# Side-chain swaps in an antibody Fv against ribosomal protein uL29

The starting design is a 234-residue antibody Fv whose heavy-chain loops and CDR-L3 rest against the helices of its target, large ribosomal subunit protein uL29 from Parachlamydiaceae. All structures and binding outcomes here are computed, and none comes from an assay.

Target: MYKAKDLRDQSLEELEATYDESCRKLFELQNEFRSQKKRENPHEIKHARKDIARLLTVITEKRRGNQNQTNRG

Starting design: VH: EVKLVESGGGLVQPGGSRKLSCAASGFTFSLFWMAWVRQAPGKGPEWVAFISTSGKTKYYADTVTGRFTISRENAKNTLYLEMSSLRSEDTAMYYCARVNLGLPDSIPMAYWGQGTSVTVSS VL: DVVMTQTPLSLPVSLGDQASISCRSSQSLVLSENISLLHWYLQKPGQSPKLLIYKASNRFSGVPDRFSGSGSGTDFTLKISRVEAEDLGVYFCSQDLMTPYTFGGGTKLEIK

Folding the sequences together gives this model.
């Protein structure tokens, strides 16, 4: 689970790489969910989606901040 | 406005090859997984392939594994599908679609292109 | 793979009728309490599928309120309270809980 404070300290490039990896992990959970014979684990999928949403929020904030810096220059 | 435009379809002989393209605009392409979905005449849609935001992860339906390759160029906002060893059952309309994987309140594949037709016929 | 079964395959109606379309999945589509990852699309001739309803009961942007979705788990229903000419076409249900994501075979809504 990612904390917003820790995410905001990372560069946009680092955040986008983490976002890509987190989305990959969610997709693998969906594949495991399909392939698991005895268990459905929808709570793990929901948790993973929350982490990804937090990453996207911080990425969006940084993209807007970068645009504001360019405009002020 | 999200916009997806496929191209590259046409008539192909069995065993042939074809490369489809999908031009994307109106959103940050590099933040979304993308998919190819096909629809044979009179049938429901069938998922073909998914590709991750970076292009490092690719998934294929069993019906196309080993014959189709999904790829993307984020700098050009373009998604691709390379098809080889084509068969008559690959005849379909091919759509690209934006995938909202990983968003908690995500809307599913809401944005599809208009499609490009591939007909495999001798 | 999760099999999505739609009934009826063809639904002839008169304009102004109420219409009801059923979708059944071979496995539960519950993601979490009260959330099922079942979606409805309308495809008009010559067009791509257009999203109508997502997560069983939520209307997508711009979709008229005469469309409503209900159901949970494995059994789902799409209702149209008063069919208009623009509603004619083929309706598909789909799921995106489990890969591969799958679609139903379609229900054609047509004038009788």
């Amino acid at each position: 689970m990612y904390k917003a404070k820790d995410l905001r300290d990372q560069s946009l490039e680092e955040l986008e790489a983490t976002y890509d990896e987190s989305c990959r992990k969610l997709f693998e959970l969906q594949n495991e969910f399909r392939s698991q014979k005895k268990r459905e684990n929808p709570h793990e999928i929901k948790h993973a989606r929350k982490d990804i949403a937090r990453l996207l929020t911080v990425i969006t904030e940084k993209r807007r901040g970068n645009q504001n810096q360019t405009n002020r220059g | 406005e999200v916009k997806l435009v496929e191209s590259g379809g046409g008539l192909v002989q069995p065993g042939g090859s074809r490369k489809l393209s999908c031009a994307a605009s109106g959103f940050t392409f590099s933040l979304f997984w993308m998919a190819w979905v096909r629809q044979a005449p009179g049938k429901g849609p069938e998922w073909v392939a998914f590709i991750s935001t970076s292009g490092k992860t690719k998934y294929y339906a069993d019906t196309v594994t080993g014959r189709f390759t999904i790829s993307r160029e984020n700098a050009k906002n373009t998604l691709y599908l390379e098809m080889s060893s084509l068969r008559s059952e690959d005849t379909a309309m091919y759509y690209c679609a934006r995938v909202n994987l990983g968003l908690p309140d995500s809307i599913p594949m809401a944005y599809w292109g208009q499609g490009t037709s591939v007909t495999v016929s001798s | 793979d999760v099999v999505m079964t739609q009934t009826p395959l063809s639904l002839p109606v008169s304009l102004g009728d109420q219409a009801s379309i059923s979708c059944r999945s071979s496995q539960s589509l519950v993601l979490s309490e009260n959330i099922s990852l079942l979606h409805w699309y309308l495809q008009k001739p010559g067009q791509s599928p257009k999203l109508l309803i997502y997560k069983a009961s939520n209307r997508f942007s711009g979709v008229p309120d005469r469309f409503s979705g209900s159901g949970s788990g494995t059994d789902f229903t799409l209702k149209i309270s008063r069919v208009e000419a623009e509603d004619l076409g083929v309706y598909f249900c789909s799921q995106d809980l489990m890969t591969p994501y799958t679609f139903g075979g379609g229900t054609k809504l047509e004038i009788k």

Binder residues carry H: (heavy) or L: (light) and are numbered sequentially along each chain; target residues have no prefix. H:Trp33, H:Phe50, H:Tyr59, H:Leu101 and L:Thr99 surround Phe27, while H:Thr53 and H:Ser54 hydrogen-bond to Asp20. CDR-L3 covers Phe33 and Arg34. Each mutant is made from and compared with the reference, the best design so far.

## 1. L:p.Asn34Asp

Against the target, L:p.Asn34Asp is predicted to perform on par with the reference. Neither the amide nor the acid makes a lasting target contact from this CDR-L1 position, and the swap is not kept.

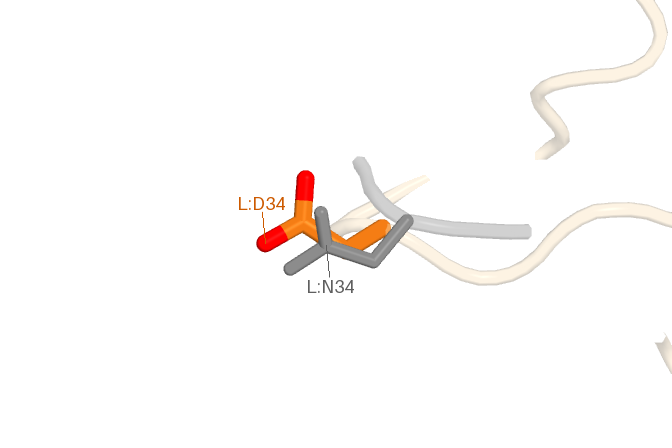
L:p.Asn34Asp, with the old side chain gray and the new one orange; target residues, blue in close-ups, are too distant to appear. Each close-up shows one of several predicted models, with close polar atoms joined by dashes; the discussion ignores those that don't recur across predictions.

## 2. H:p.Leu101Asp

With H:p.Leu101Asp present, the binder's hold is expected to stay about the same. The CDR-H3 leucine lies against Cys23 and Phe27, whereas aspartate only grazes Tyr19 and Cys23. The pose shifts, and L:Thr99 loses its backbone hydrogen bond to Arg34. The contacts do not explain why these losses are tolerated. Leucine stays.

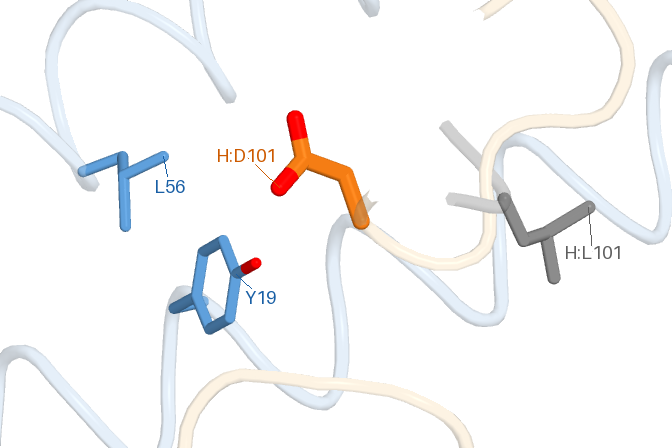
H:p.Leu101Asp near Tyr19 and Leu56, with the old binder overlaid on the new pose.

## 3. H:p.Met109Phe

With H:p.Met109Phe on the binder, predicted affinity increases greatly relative to the reference. Neither side chain at this CDR-H3 position steadily touches the target. Elsewhere, H:Trp33 gains a hydrogen bond to Asp20, and H:Thr53 settles against that residue. H:Leu101 gains a backbone hydrogen bond to Tyr19 as H:Leu31 loses its contacts there. The rigid aromatic ring may therefore act indirectly, by repositioning the heavy-chain loops. This mutant becomes the reference.

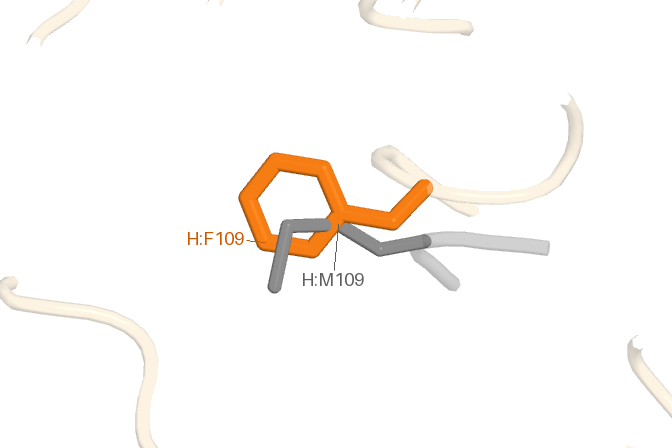
H:p.Met109Phe, with no target residue near enough to draw.

## 4. L:p.Leu31Ser

L:p.Leu31Ser versus the reference is roughly equivalent in computed binding. The CDR-L1 leucine rests on Ile45, Lys46 and Arg49, while the small, polar serine only brushes Arg34 in a shifted pose. The contacts gained in mutant 3 disappear, but H:Leu31 returns to Tyr19 and H:Ser54 presses against Asp20, which may compensate. The reference is unchanged.

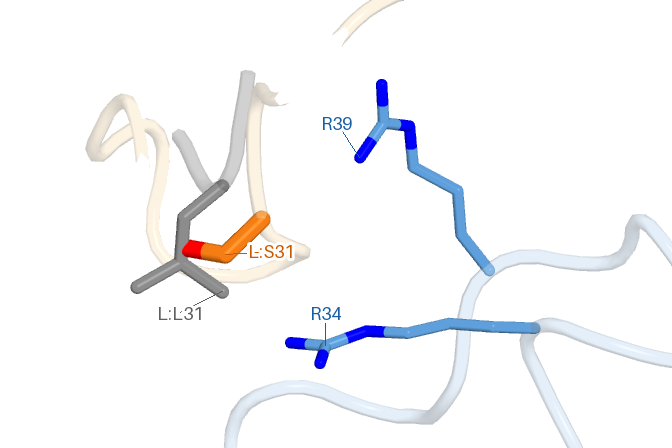
L:p.Leu31Ser near Arg34 and Arg39, with the old binder overlaid on the new pose.

## 5. L:p.Ser32Asn

Set against the reference, L:p.Ser32Asn shows inferior predicted binding. The CDR-L1 serine fits against Lys46, which asparagine scarcely contacts, suggesting that the larger amide suits this spot poorly. H:Tyr59 gains a hydrogen bond to Glu28, apparently without offsetting the cost. Serine is retained.

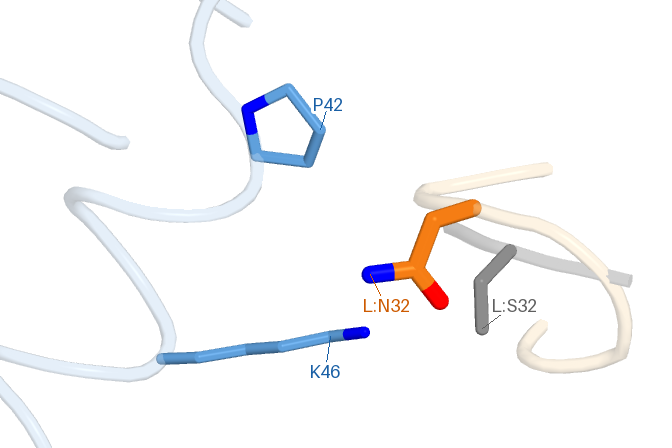
L:p.Ser32Asn near Pro42 and Lys46, with the old binder overlaid on the new pose.

## 6. L:p.Asp96Thr

In the modelled complex, L:p.Asp96Thr binds less favorably than the reference. The CDR-L3 aspartate forms a salt bridge with Arg49 and a backbone hydrogen bond to Gln30; neutral threonine keeps neither. Losing the charge pair is a plausible cause, although the contacts gained in mutant 3 also vanish. The swap is dropped.

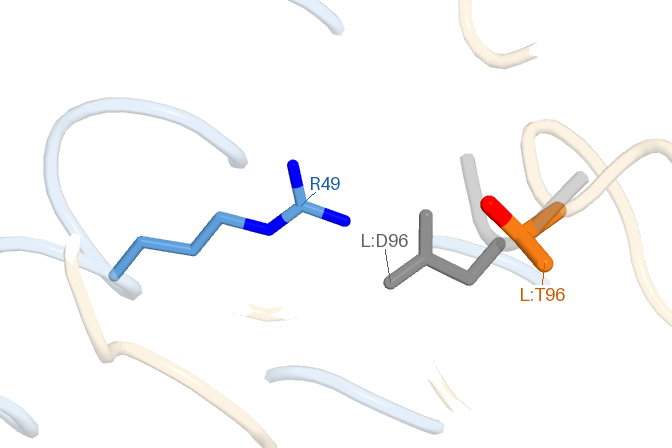
L:p.Asp96Thr with the target's Arg49.

## 7. L:p.Gln27Met and L:p.Tyr101Arg

The mutant combining L:p.Gln27Met and L:p.Tyr101Arg is predicted to perform worse than the reference. In CDR-L1, methionine gives up only glutamine's marginal contact with Arg34. In CDR-L3, tyrosine lies against Phe27 and Gln30 and hydrogen-bonds to the latter, whereas arginine finds no steady partner. H:Leu101 also leaves Cys23 and Phe27. Removing the aromatic ring may disrupt this nonpolar patch, but the two effects are not separated. Neither swap is kept.

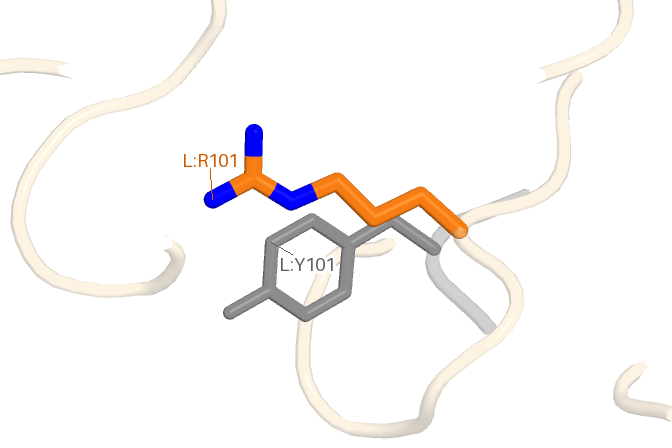
L:p.Tyr101Arg, with the old binder overlaid on the new pose and no target residue in range.

## 8. H:p.Leu101Asp and L:p.Leu37Phe

With H:p.Leu101Asp and L:p.Leu37Phe present, the binder's hold is expected to loosen greatly. Aspartate forfeits leucine's packing against Cys23 and Phe27 and its backbone bond to Tyr19, merely skimming Leu26 and Arg49. In CDR-L1, L:Leu37 rests on Arg49, which the bulkier phenylalanine hardly meets. A charge should suit the Phe27 patch poorly, yet the same aspartate is tolerated in mutant 2. The loss may thus reflect L:Phe37, the changed reference or the combination. Both leucines stay.

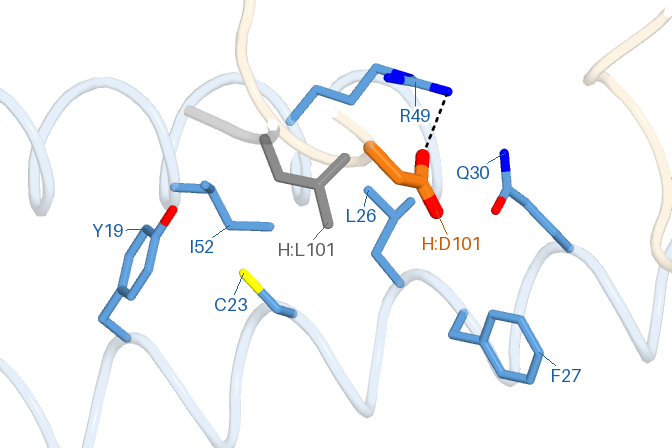
H:p.Leu101Asp among Tyr19, Cys23, Leu26, Phe27, Gln30, Arg49 and Ile52.

## 9. L:p.Asp96Asn

With L:p.Asp96Asn on the binder, computed affinity decreases relative to the reference. Asparagine resembles aspartate in shape and preserves the backbone bond to Gln30, but cannot form the salt bridge with Arg49. Together with mutant 6, this suggests that the negative charge matters, though some contacts with Tyr19, Asp20 and Lys46 also lapse. Aspartate remains.

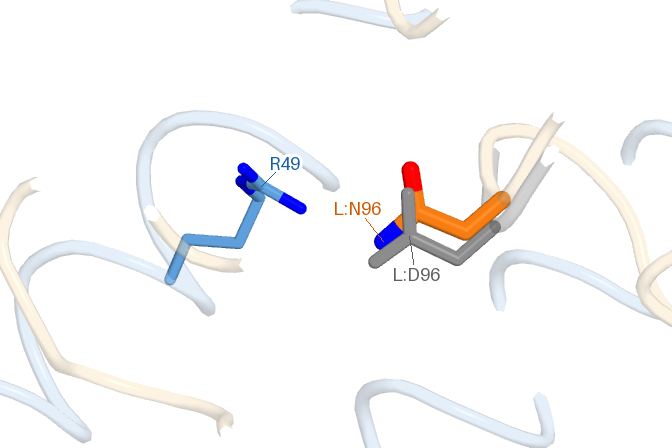
L:p.Asp96Asn with the target's Arg49.

## 10. L:p.Leu97Ala

L:p.Leu97Ala versus the reference is weaker in predicted binding. This CDR-L3 leucine nestles against Phe33 and Ile45 and bonds to Gln30 through its backbone. Alanine only grazes Gln30 and Phe33, and the contacts gained in mutant 3 are lost. A methyl group is probably too short to cover this hydrophobic surface, and leucine is retained.

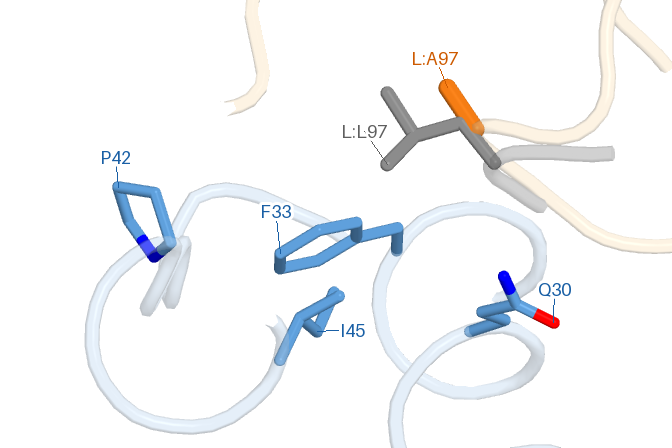
L:p.Leu97Ala with Gln30, Phe33, Pro42 and Ile45.

## 11. L:p.Asn34Asp

Set against the current reference, L:p.Asn34Asp shows superior predicted binding. As in mutant 1, neither residue steadily contacts the target, so contacts do not explain the gain. The two backgrounds differ only by H:p.Met109Phe, which suggests that a swap's value can depend on the rest of the binder. This mutant becomes the reference.

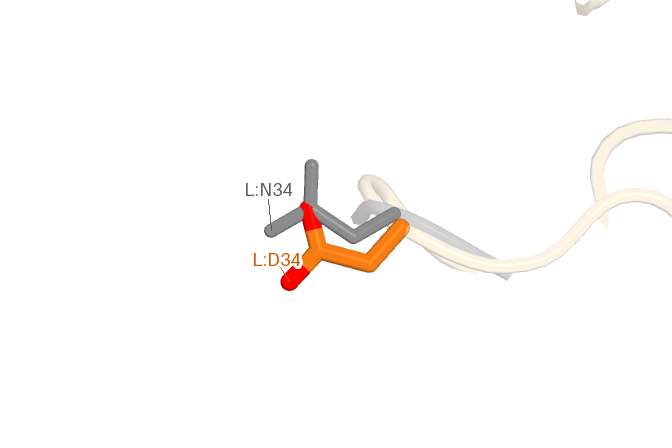
L:p.Asn34Asp, with no target residue near enough to draw.

## 12. L:p.Val30Leu

In the modelled complex, L:p.Val30Leu binds about as favorably as the reference. Both nonpolar side chains just brush Pro42 from CDR-L1, so the extra carbon appears to find no useful surface. Valine stays.

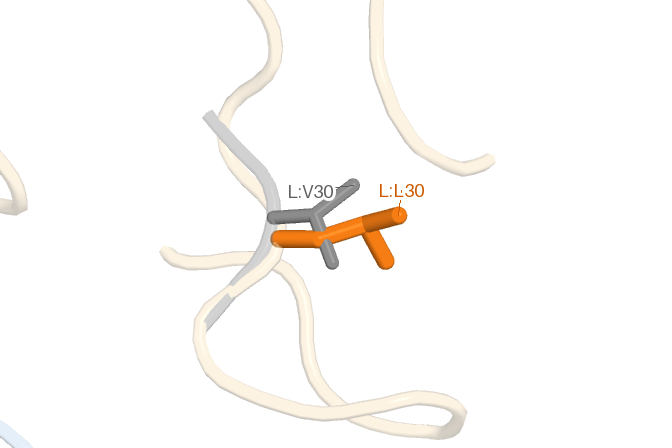
L:p.Val30Leu, with no target residue in drawing range.

## 13. L:p.Thr99Glu

Against the target, L:p.Thr99Glu is predicted to perform far worse than the reference. The CDR-L3 threonine sits against Gln30, hydrogen-bonds to the backbone of Asn31 and uses its own backbone to bond with Arg34. Glutamate only lies against Phe27. Being longer and lacking a hydroxyl donor, it probably cannot reproduce that close polar fit. H:Trp33 and H:Thr53 also lose hydrogen bonds to Asp20, while new backbone bonds reach Tyr19 and Arg49. The swap is discarded.

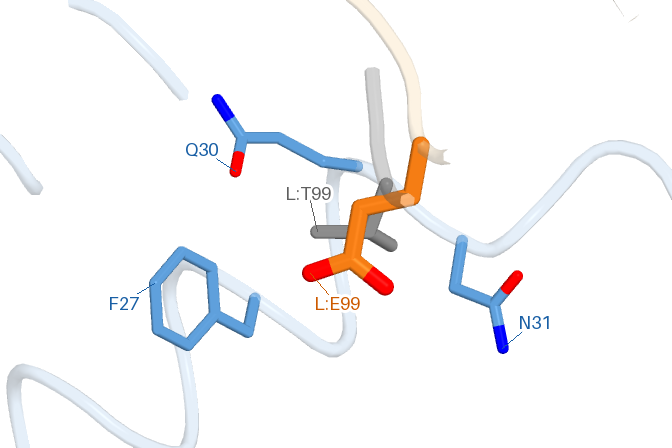
L:p.Thr99Glu with Phe27, Gln30 and Asn31.

## 14. H:p.Thr53Asp and L:p.Leu31Asn

With H:p.Thr53Asp and L:p.Leu31Asn present, the binder's hold is expected to loosen. In CDR-H2, aspartate still touches Tyr19 and Asp20, but replaces threonine's hydrogen bonds to Asp20 with a nearby like charge. In CDR-L1, asparagine trades leucine's packing against Ile45, Lys46 and Arg49 for a faint Arg49 contact, and the pose shifts. Repulsion is a plausible cause, since serine is tolerated in place of L:Leu31, but neither swap is tested alone. Neither is kept.

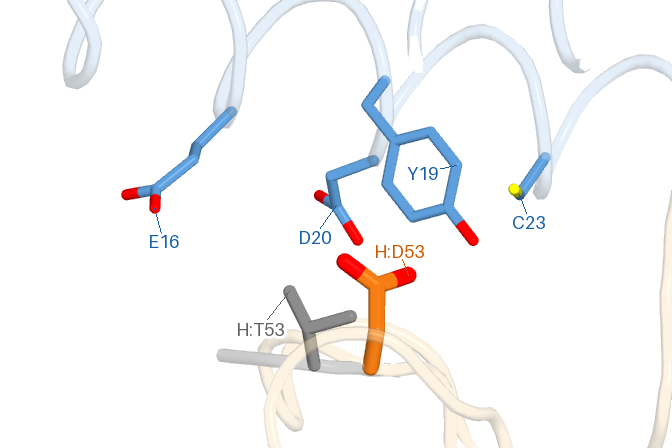
H:p.Thr53Asp with Glu16, Tyr19, Asp20 and Cys23.

## 15. H:p.Asn100Asp and L:p.Asp96Glu

With H:p.Asn100Asp and L:p.Asp96Glu on the binder, predicted affinity increases relative to the reference. The CDR-H3 position has no stable target contact before or after. L:Glu96 retains the Arg49 salt bridge and the backbone bond to Gln30. Its longer reach or the added heavy-chain charge might help, but the unchanged contacts cannot assign the credit. Both swaps enter the reference.

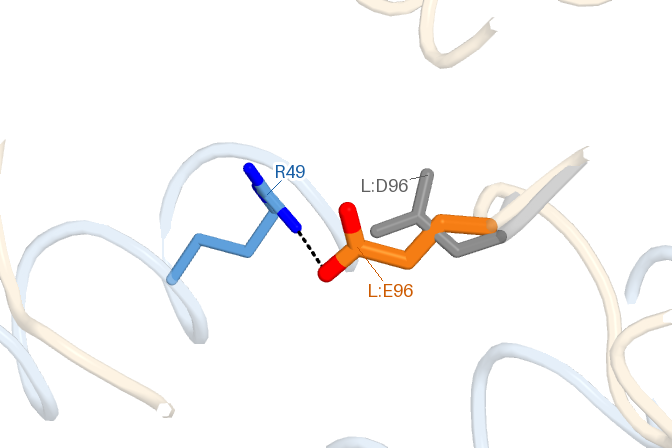
L:p.Asp96Glu with the target's Arg49.

## 16. H:p.Ser54Asp

H:p.Ser54Asp versus the reference is weaker in computed binding. The CDR-H2 serine hydrogen-bonds to Asp20 through both backbone and side chain. Aspartate loses these bonds and brings its carboxylate close to the target's, probably causing repulsion. H:Leu101 also loses its backbone bond to Tyr19. Serine stays.

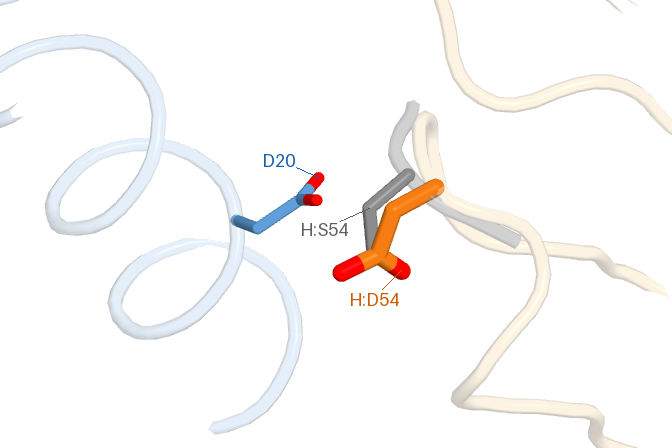
H:p.Ser54Asp with the target's Asp20.

## The final design and what the target favors

Mutant 15 is the best design overall, carrying H:p.Asn100Asp, H:p.Met109Phe, L:p.Asn34Asp and L:p.Asp96Glu. It is predicted to bind far better than the start, and its interface is modelled with confidence.

Final design: VH: EVKLVESGGGLVQPGGSRKLSCAASGFTFSLFWMAWVRQAPGKGPEWVAFISTSGKTKYYADTVTGRFTISRENAKNTLYLEMSSLRSEDTAMYYCARVDLGLPDSIPFAYWGQGTSVTVSS VL: DVVMTQTPLSLPVSLGDQASISCRSSQSLVLSEDISLLHWYLQKPGQSPKLLIYKASNRFSGVPDRFSGSGSGTDFTLKISRVEAEDLGVYFCSQELMTPYTFGGGTKLEIK

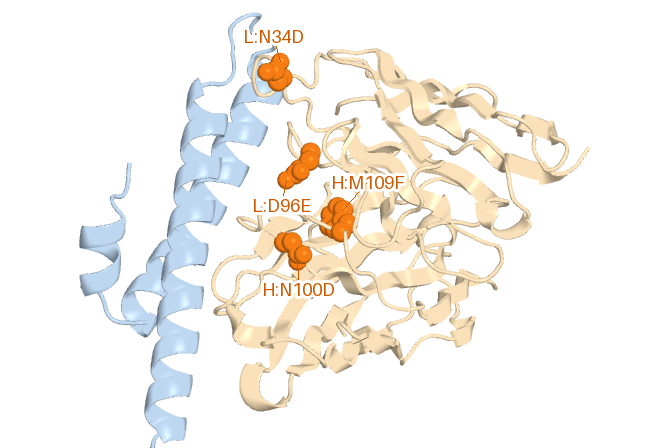
The final complex, with the target pale blue, the binder pale orange and side chains that differ from the start as orange spheres.

The predictions favor aromatic and nonpolar side chains around Phe27, supplied here by H:Trp33, H:Phe50, H:Tyr59, H:Leu101 and L:Tyr101, and a sizeable hydrophobic residue, L:Leu97, against Phe33 and Ile45. They favor small hydroxyl residues where the fit is close: H:Thr53 and H:Ser54 at Asp20, L:Thr99 at the backbone of Asn31, and L:Ser32 beside Lys46. Arg49 is best met by an acid such as L:Glu96. Away from direct contact, they favor H:Phe109 and, in its presence, L:Asp34.

The changes to avoid, on these predictions, are acids beside Asp20 or in place of L:Thr99, neutralizing the salt-bridge partner of Arg49, and trimming L:Leu97. Charges in the Phe27 patch also warrant caution, although that evidence comes only from paired swaps.